Scientist: The target is a putative pterin-4-alpha-carbinolamine dehydratase from a Nitrososphaerota archaeon: MSVVKLLTKAKIESELKELDGWKLDRDFITKTFEFKTFMAGIRFVNDVAQIAEEEEHHPDIHIRYTTIRLSIQTHSEGGVTEWDIGLARRIENFLHQNPVTMR

The starting nanobody, numbered sequentially along its chain, is: QVQLQESGGGLEQAGDSLRLSCAASGLTVDLNHMGWFRQAPGKEREFVAYIASGSGSTYYTNSVKGRFTISRDNAKNTVYLQMNSLKPEDTAVYYCARPTPLTLKNANDPFAYWGQGTQVTVSS

Predicted starting complex, target first:
Amino acid sequence: MSVVKLLTKAKIESELKELDGWKLDRDFITKTFEFKTFMAGIRFVNDVAQIAEEEEHHPDIHIRYTTIRLSIQTHSEGGVTEWDIGLARRIENFLHQNPVTMR
Amino acid sequence: QVQLQESGGGLEQAGDSLRLSCAASGLTVDLNHMGWFRQAPGKEREFVAYIASGSGSTYYTNSVKGRFTISRDNAKNTVYLQMNSLKPEDTAVYYCARPTPLTLKNANDPFAYWGQGTQVTVSS
Repeated sequence: MSVVKLLTKAKIESELKELDGWKLDRDFITKTFEFKTFMAGIRFVNDVAQIAEEEEHHPDIHIRYTTIRLSIQTHSEGGVTEWDIGLARRIENFLHQNPVTMR
Repeated sequence: QVQLQESGGGLEQAGDSLRLSCAASGLTVDLNHMGWFRQAPGKEREFVAYIASGSGSTYYTNSVKGRFTISRDNAKNTVYLQMNSLKPEDTAVYYCARPTPLTLKNANDPFAYWGQGTQVTVSS
């Protein structure tokens, strides 16, 4: 049995309404984060890495100076699942509770 | 520290209903995927049901679909498993967990957090 299922586009779009700035891009959900300093971006990357380890589910992380782009999918399924949405939600909840991280 | 406390197990007759509860502390049940697993004597622990973080979408193993319902009460930080139309094959220790994608394959996952389990026995 499979408990890791690809979500329909409609379901993904519905979930993303609650996740400001996250977009469906082909088979990934993505968001770009901007930071005032390089080190603030690096701290954010480390915080994301810790969350990903706890979820045992990891994003692609692209670092371009003070711009960080996260892209998430379930590679074994070739698309977006509840686990990808859950990781994005965990990241957003962390930022909501720790707004100083964006500085 | 995450703690998951299952309760509500017992001895039932085939066809009966039973509701299990899982009180959580150290995590917020609506921010996590939450699930129920079970282990029958001499068998591997198997997935029963989970409820997705945020959305609350539910997923079930085939043998319990239509009979079992997972739900949560965010105000009480508690997850439930309503078990209807019980069968002797449902006899097991039932565990509440915070699963990860890997938990469905490996019960020793350090991030899966497990309760102590509650026994459900269904006689014919």

Colleague: All structures and binding changes here are computational predictions, not measurements.

Scientist: What does S53→G + G54→N do in the binder's CDR2?

Colleague: The predicted effect is negative, so the starting design remains our baseline. Binder S53 hydrogen-bonds to target R89 through its backbone and side chain, while G54 only grazes that arginine. The variant cannot be placed reliably, so its contacts are unknown. Losing the serine hydroxyl or moving the flexible glycine could unsettle the loop.

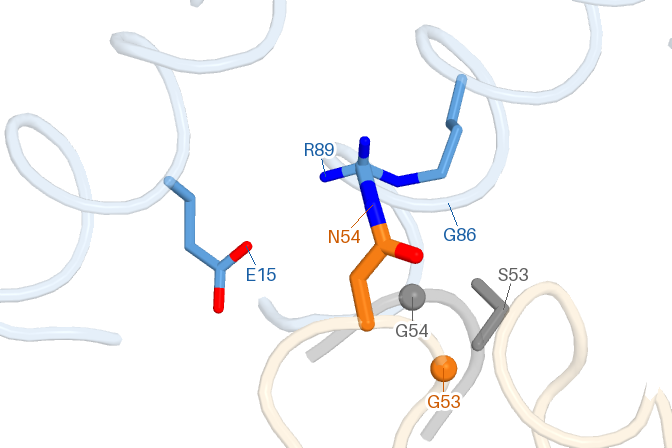
S53→G + G54→N near target E15, G86 and R89, with old side chains gray, new ones orange and target residues blue. Here and below, any dashes link polar atoms that lie close in one sampled model; the text follows the consensus of the predictions, so the two can differ.

Scientist: How about L102→G in CDR3?

Colleague: That is predicted to be neutral, and the baseline stays. The leucine only brushes target E56, and glycine makes no lasting contact. Elsewhere, binder L104 gains packing against target W83, while binder F111 leaves target E53 and E54. Those changes may offset each other.

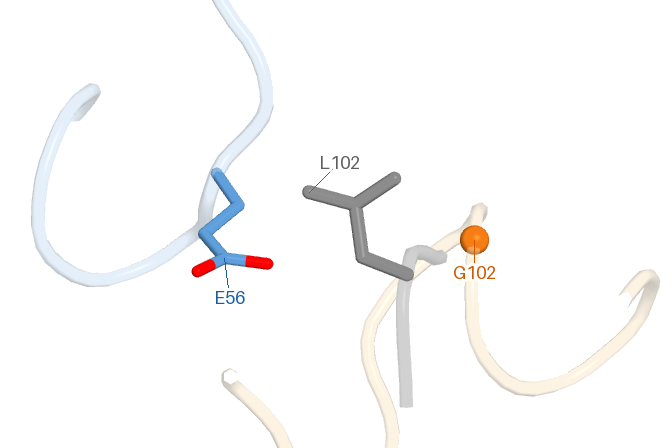
L102→G beside target E56.

Scientist: And Y59→V + L102→R, in CDR2 and CDR3?

Colleague: The prediction is essentially unchanged, so neither is kept. Binder Y59 packs against target E82 and hydrogen-bonds to it; valine, lacking a hydroxyl, rests against target V3 instead. The new arginine forms a salt bridge with target E56, and binder S55 switches its hydrogen bond from target E15 to E82. These gains may compensate for losing the tyrosine.

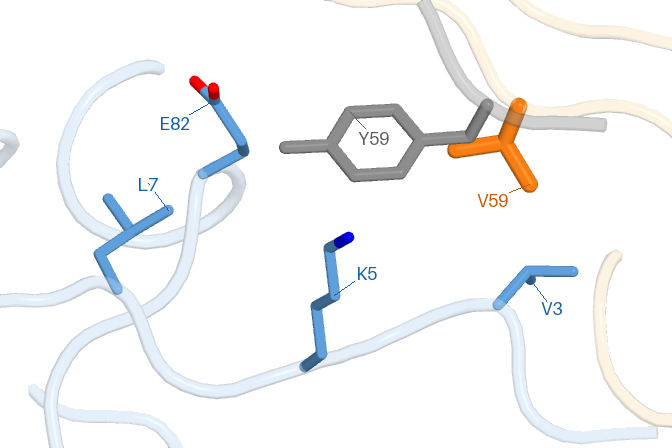
Y59→V with target V3, K5, L7 and E82.

Scientist: What happens with Y50→I + G54→Q in CDR2?

Colleague: This pair has a negative predicted effect and is dropped. The ring of binder Y50 lies against target W83, and G54 sits at the edge of target R89. No dependable arrangement emerges for the variant. Isoleucine may replace the ring poorly, or the loop may need glycine's backbone freedom at position 54.

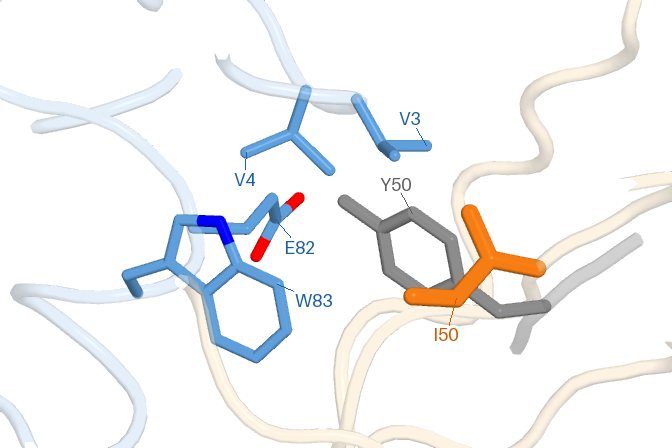
Y50→I with target V3, V4, E82 and W83.

Scientist: What does H33→F do in CDR1?

Colleague: Its predicted effect is positive, and it enters the baseline. Like the histidine, phenylalanine packs against target E82 and W83, but its larger, nonpolar ring plausibly suits the tryptophan better. The binder also shifts, bringing its V2, L27 and L31 against target E54, while its S55 and S57 lose hydrogen bonds to target E15 and K11. The benefit could come from the ring itself or from that repositioning.

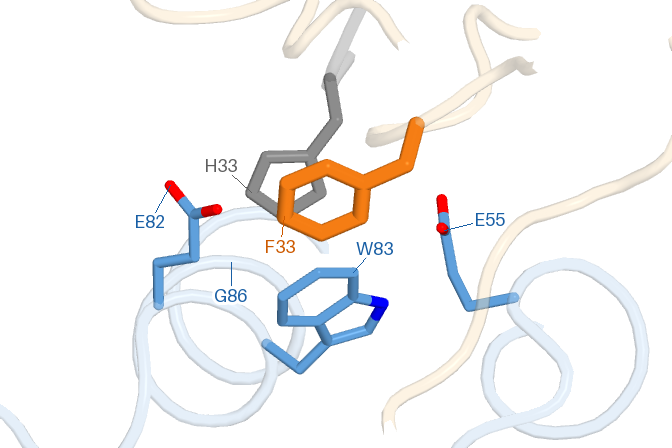
H33→F with target E55, E82, W83 and G86.

Scientist: With F33 in place, what about L27→F + Y50→H, in CDR1 and CDR2?

Colleague: The prediction is strongly negative, so both are discarded. In the baseline, binder L27 touches target E54, while binder Y50 packs against target V3 and W83 and hydrogen-bonds to E82. The variant has no trustworthy placement. Both trials replacing Y50 fare poorly, suggesting that tyrosine matters, though each includes another substitution.

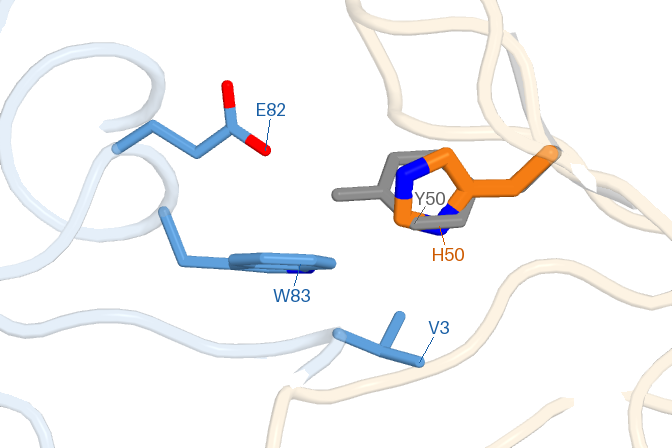
Y50→H near target V3, E82 and W83, with the variant overlaid on the earlier design's pose.

Scientist: How does V29→W + P101→M fare, in CDR1 and CDR3?

Colleague: It comes out positive in the prediction, and both join the baseline. Binder P101 packs against target V4, T74 and W83; the longer, flexible methionine keeps those partners and also reaches target H57. Binder V29 touches target R90, whereas the tryptophan finds no stable partner. The binder shifts again: its V2, L27 and L31 leave target E54, L31 settles against target R90 and N93, and its Y50 hydrogen-bonds to the backbone of target V3. Fuller packing by methionine is a plausible explanation, but neither substitution is tested alone.

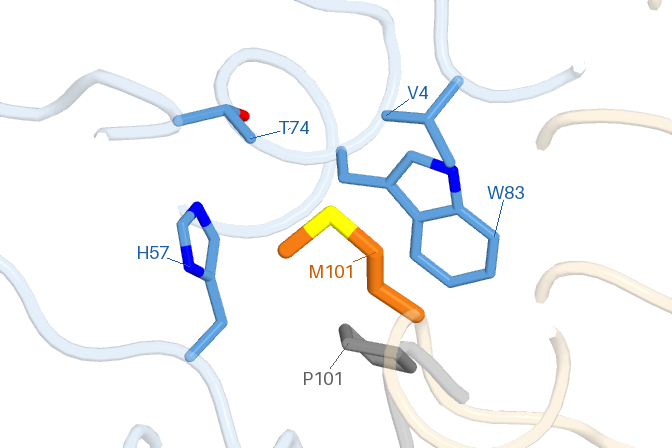
P101→M with target V4, H57, T74 and W83, with the old binder overlaid on the new pose.

Scientist: What about N32→Y in CDR1?

Colleague: The predicted effect is negative, so asparagine stays. It hydrogen-bonds to target R90, whereas tyrosine bonds to target E82 and lies against G86 and R89. Meanwhile, binder L31 loses its packing against target R90 and N93. The bulky ring seems to make its contacts at its neighbour's expense.

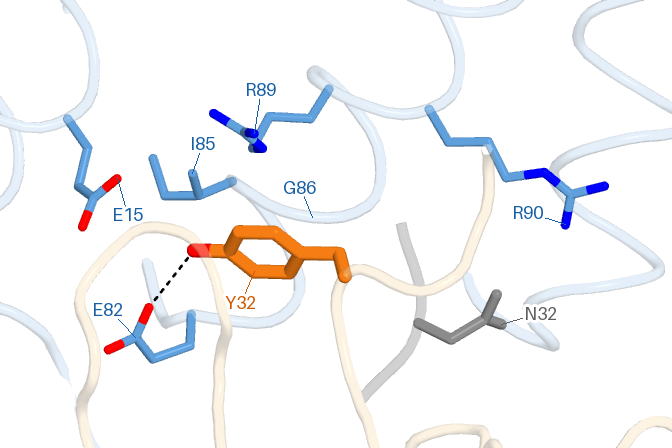
N32→Y with target E82, G86, R89 and R90.

Scientist: And F111→M in CDR3?

Colleague: That is neutral in the model and is not carried forward. Phenylalanine lies across target E53, E54 and E56, and methionine retains E54 and E56. A flexible nonpolar chain can apparently cover the carbon portions of these glutamates about as well as the ring.

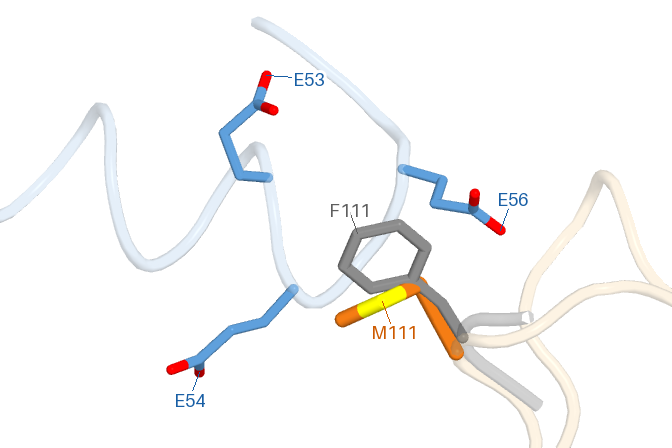
F111→M beside target E53, E54 and E56.

Scientist: What comes of L102→Q + F111→Y in that same loop?

Colleague: A positive predicted effect makes this the new baseline. Glutamine packs against target E56 as leucine does, and tyrosine keeps phenylalanine's partners, target E53, E54 and E56. The contacts therefore do not explain the gain. More polar side chains may suit this acidic surface, though either substitution could be responsible.

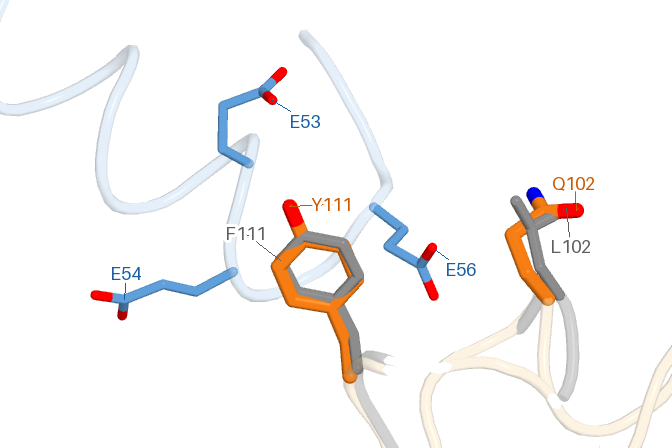
L102→Q + F111→Y beside target E53, E54 and E56.

Scientist: How about N32→Y + M101→R, in CDR1 and CDR3?

Colleague: Here the predicted effect is strongly negative, and the baseline holds. Binder N32 now only skims target R90, but M101 nestles among target V4, H57, T74 and W83. The variant cannot be positioned with confidence. Burying arginine's charge in that largely nonpolar pocket is probably costly, although N32→Y is also unfavorable alone on the previous baseline.

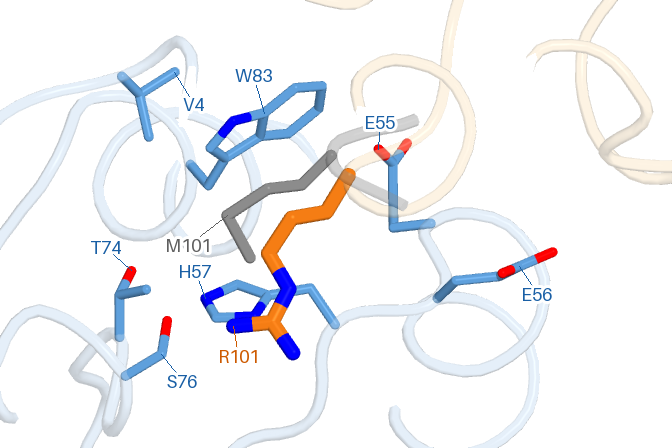
M101→R with target V4, E56, H57, T74 and W83.

Scientist: What about P99→I + M101→R, both in CDR3?

Colleague: This too is predicted to be strongly negative, and neither is adopted. Binder P99 has only glancing contact with target W83, but its rigid ring may shape the loop that presents M101. With no reliable structure for the variant, I can only infer that arginine, altered loop geometry or both disrupt the fit.

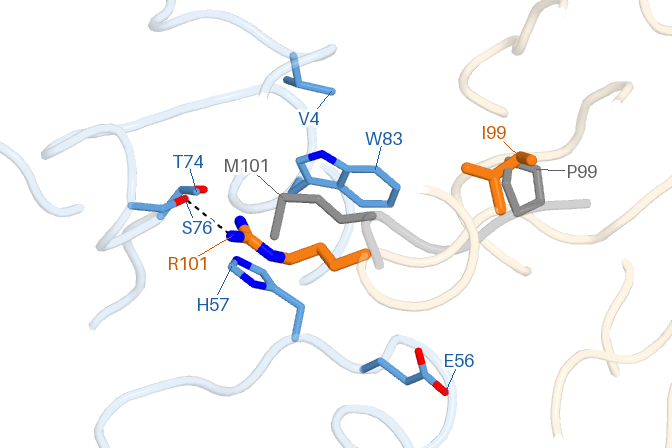
P99→I + M101→R with target V4, H57, T74 and W83.

Scientist: What does R98→N do in CDR3?

Colleague: Its effect is negative in the prediction, so arginine remains. Binder R98 forms a salt bridge with target E55, despite lying near the positive charge of target R90. The shorter, neutral asparagine holds no consistent contact. Binder L31 also leaves target R89 and N93, while binder W29 gains target N93 and binder N32 and F33 reach target G86. The salt bridge appears worth the nearby repulsion.

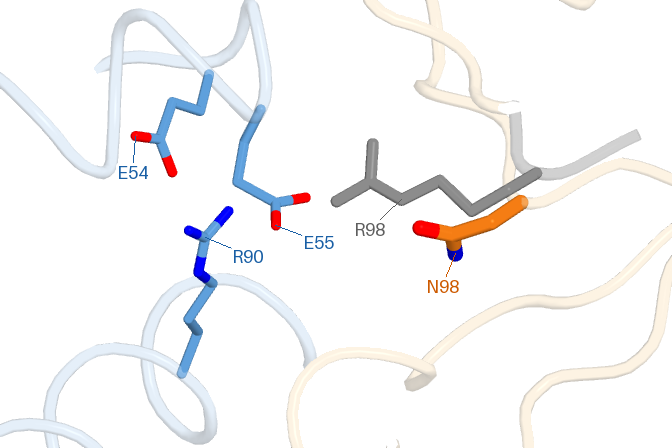
R98→N with target E54, E55 and R90.

Scientist: And Y59→L + Y111→I, in CDR2 and CDR3?

Colleague: The model predicts a large negative effect, so both tyrosines stay. Leucine gives up Y59's hydrogen bond and packing with target E82 and touches target V3 instead. Isoleucine keeps target E56 but loses E53 and E54, and binder L31 leaves target R89 and N93. Similar losses at positions 59 and 111 occur separately in neutral trials, so the cost may lie in combining them or in lacking compensation.

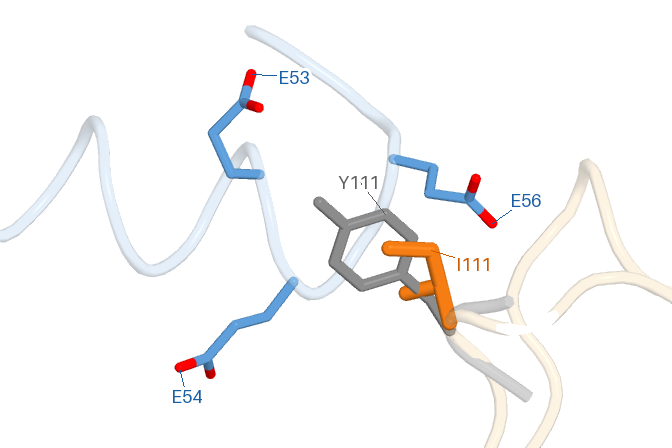
Y111→I beside target E53, E54 and E56.

Scientist: What happens with W29→V + M101→R, in CDR1 and CDR3?

Colleague: The predicted effect is strongly negative, leaving the baseline in place. Binder W29 has no persistent target contact to lose, whereas M101 occupies the pocket beside target W83. The variant's placement is uncertain. Arginine at 101 fares badly with three different companions, which implicates it without isolating it.

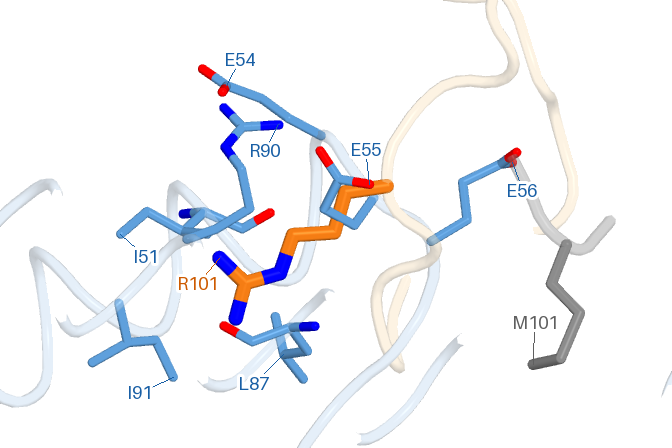
M101→R near target E54, E55, L87 and R90, with the variant overlaid on the earlier design's pose.

Scientist: How does F33→V + L104→V fare, in CDR1 and CDR3?

Colleague: It is strongly negative by prediction, and neither is kept. Binder F33 packs against target E82 and W83, and binder L104 against target M1 and W83. The variant yields no credible pose. Valine is shorter than either residue, so the pair probably strips packing from around the tryptophan.

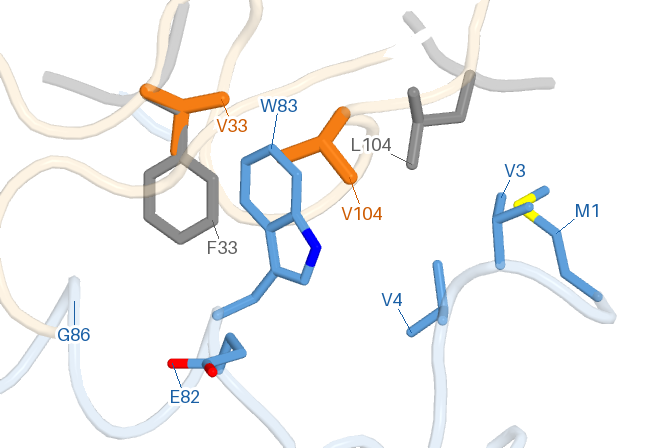
F33→V + L104→V near target M1, E82 and W83, with the variant overlaid on the earlier design's pose.

Scientist: Which design is best overall?

Colleague: The one carrying V29→W + H33→F + P101→M + L102→Q + F111→Y. Relative to the start, the predicted effect is strongly positive, and the interface is modelled with confidence.

Its sequence is: QVQLQESGGGLEQAGDSLRLSCAASGLTWDLNFMGWFRQAPGKEREFVAYIASGSGSTYYTNSVKGRFTISRDNAKNTVYLQMNSLKPEDTAVYYCARPTMQTLKNANDPYAYWGQGTQVTVSS

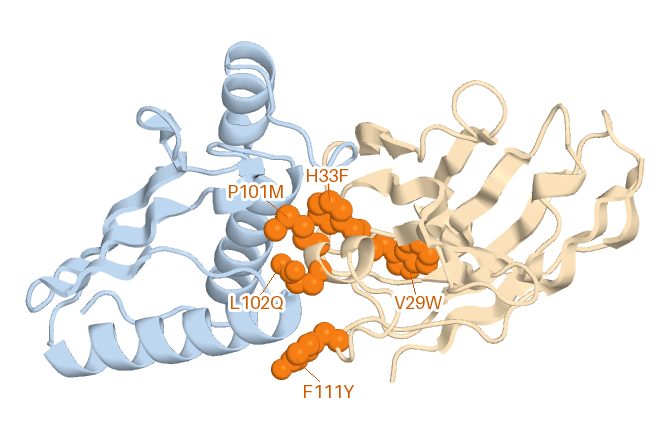
The final complex, with the target pale blue, the binder pale orange and side chains that differ from the start as orange spheres.

Scientist: What does this target want from a binder?

Colleague: The predictions favor substantial nonpolar and aromatic side chains around target W83: binder F33, Y50 and L104, with M101 reaching target V4, H57 and T74. Of the retained substitutions, only H33→F shows its benefit alone.

Around that core, they favor hydroxyl groups at binder S55, S57 and Y59 for hydrogen bonds to target E82, and a positive R98 for target E55. Polar binder residues T100, Q102 and Y111 cover the target's acidic stretch from E53 to E56, while binder L31 packs against the target helix at R89, R90 and N93. Binder position 102 appears tolerant, and 111 accepts methionine in place of phenylalanine.

The predictions disfavor tyrosine at binder position 32 and asparagine at 98. On the evidence of paired substitutions, they also argue against arginine at 101, replacing Y50 or G54, shrinking F33 and L104 together, and exchanging both Y59 and Y111 for aliphatic residues.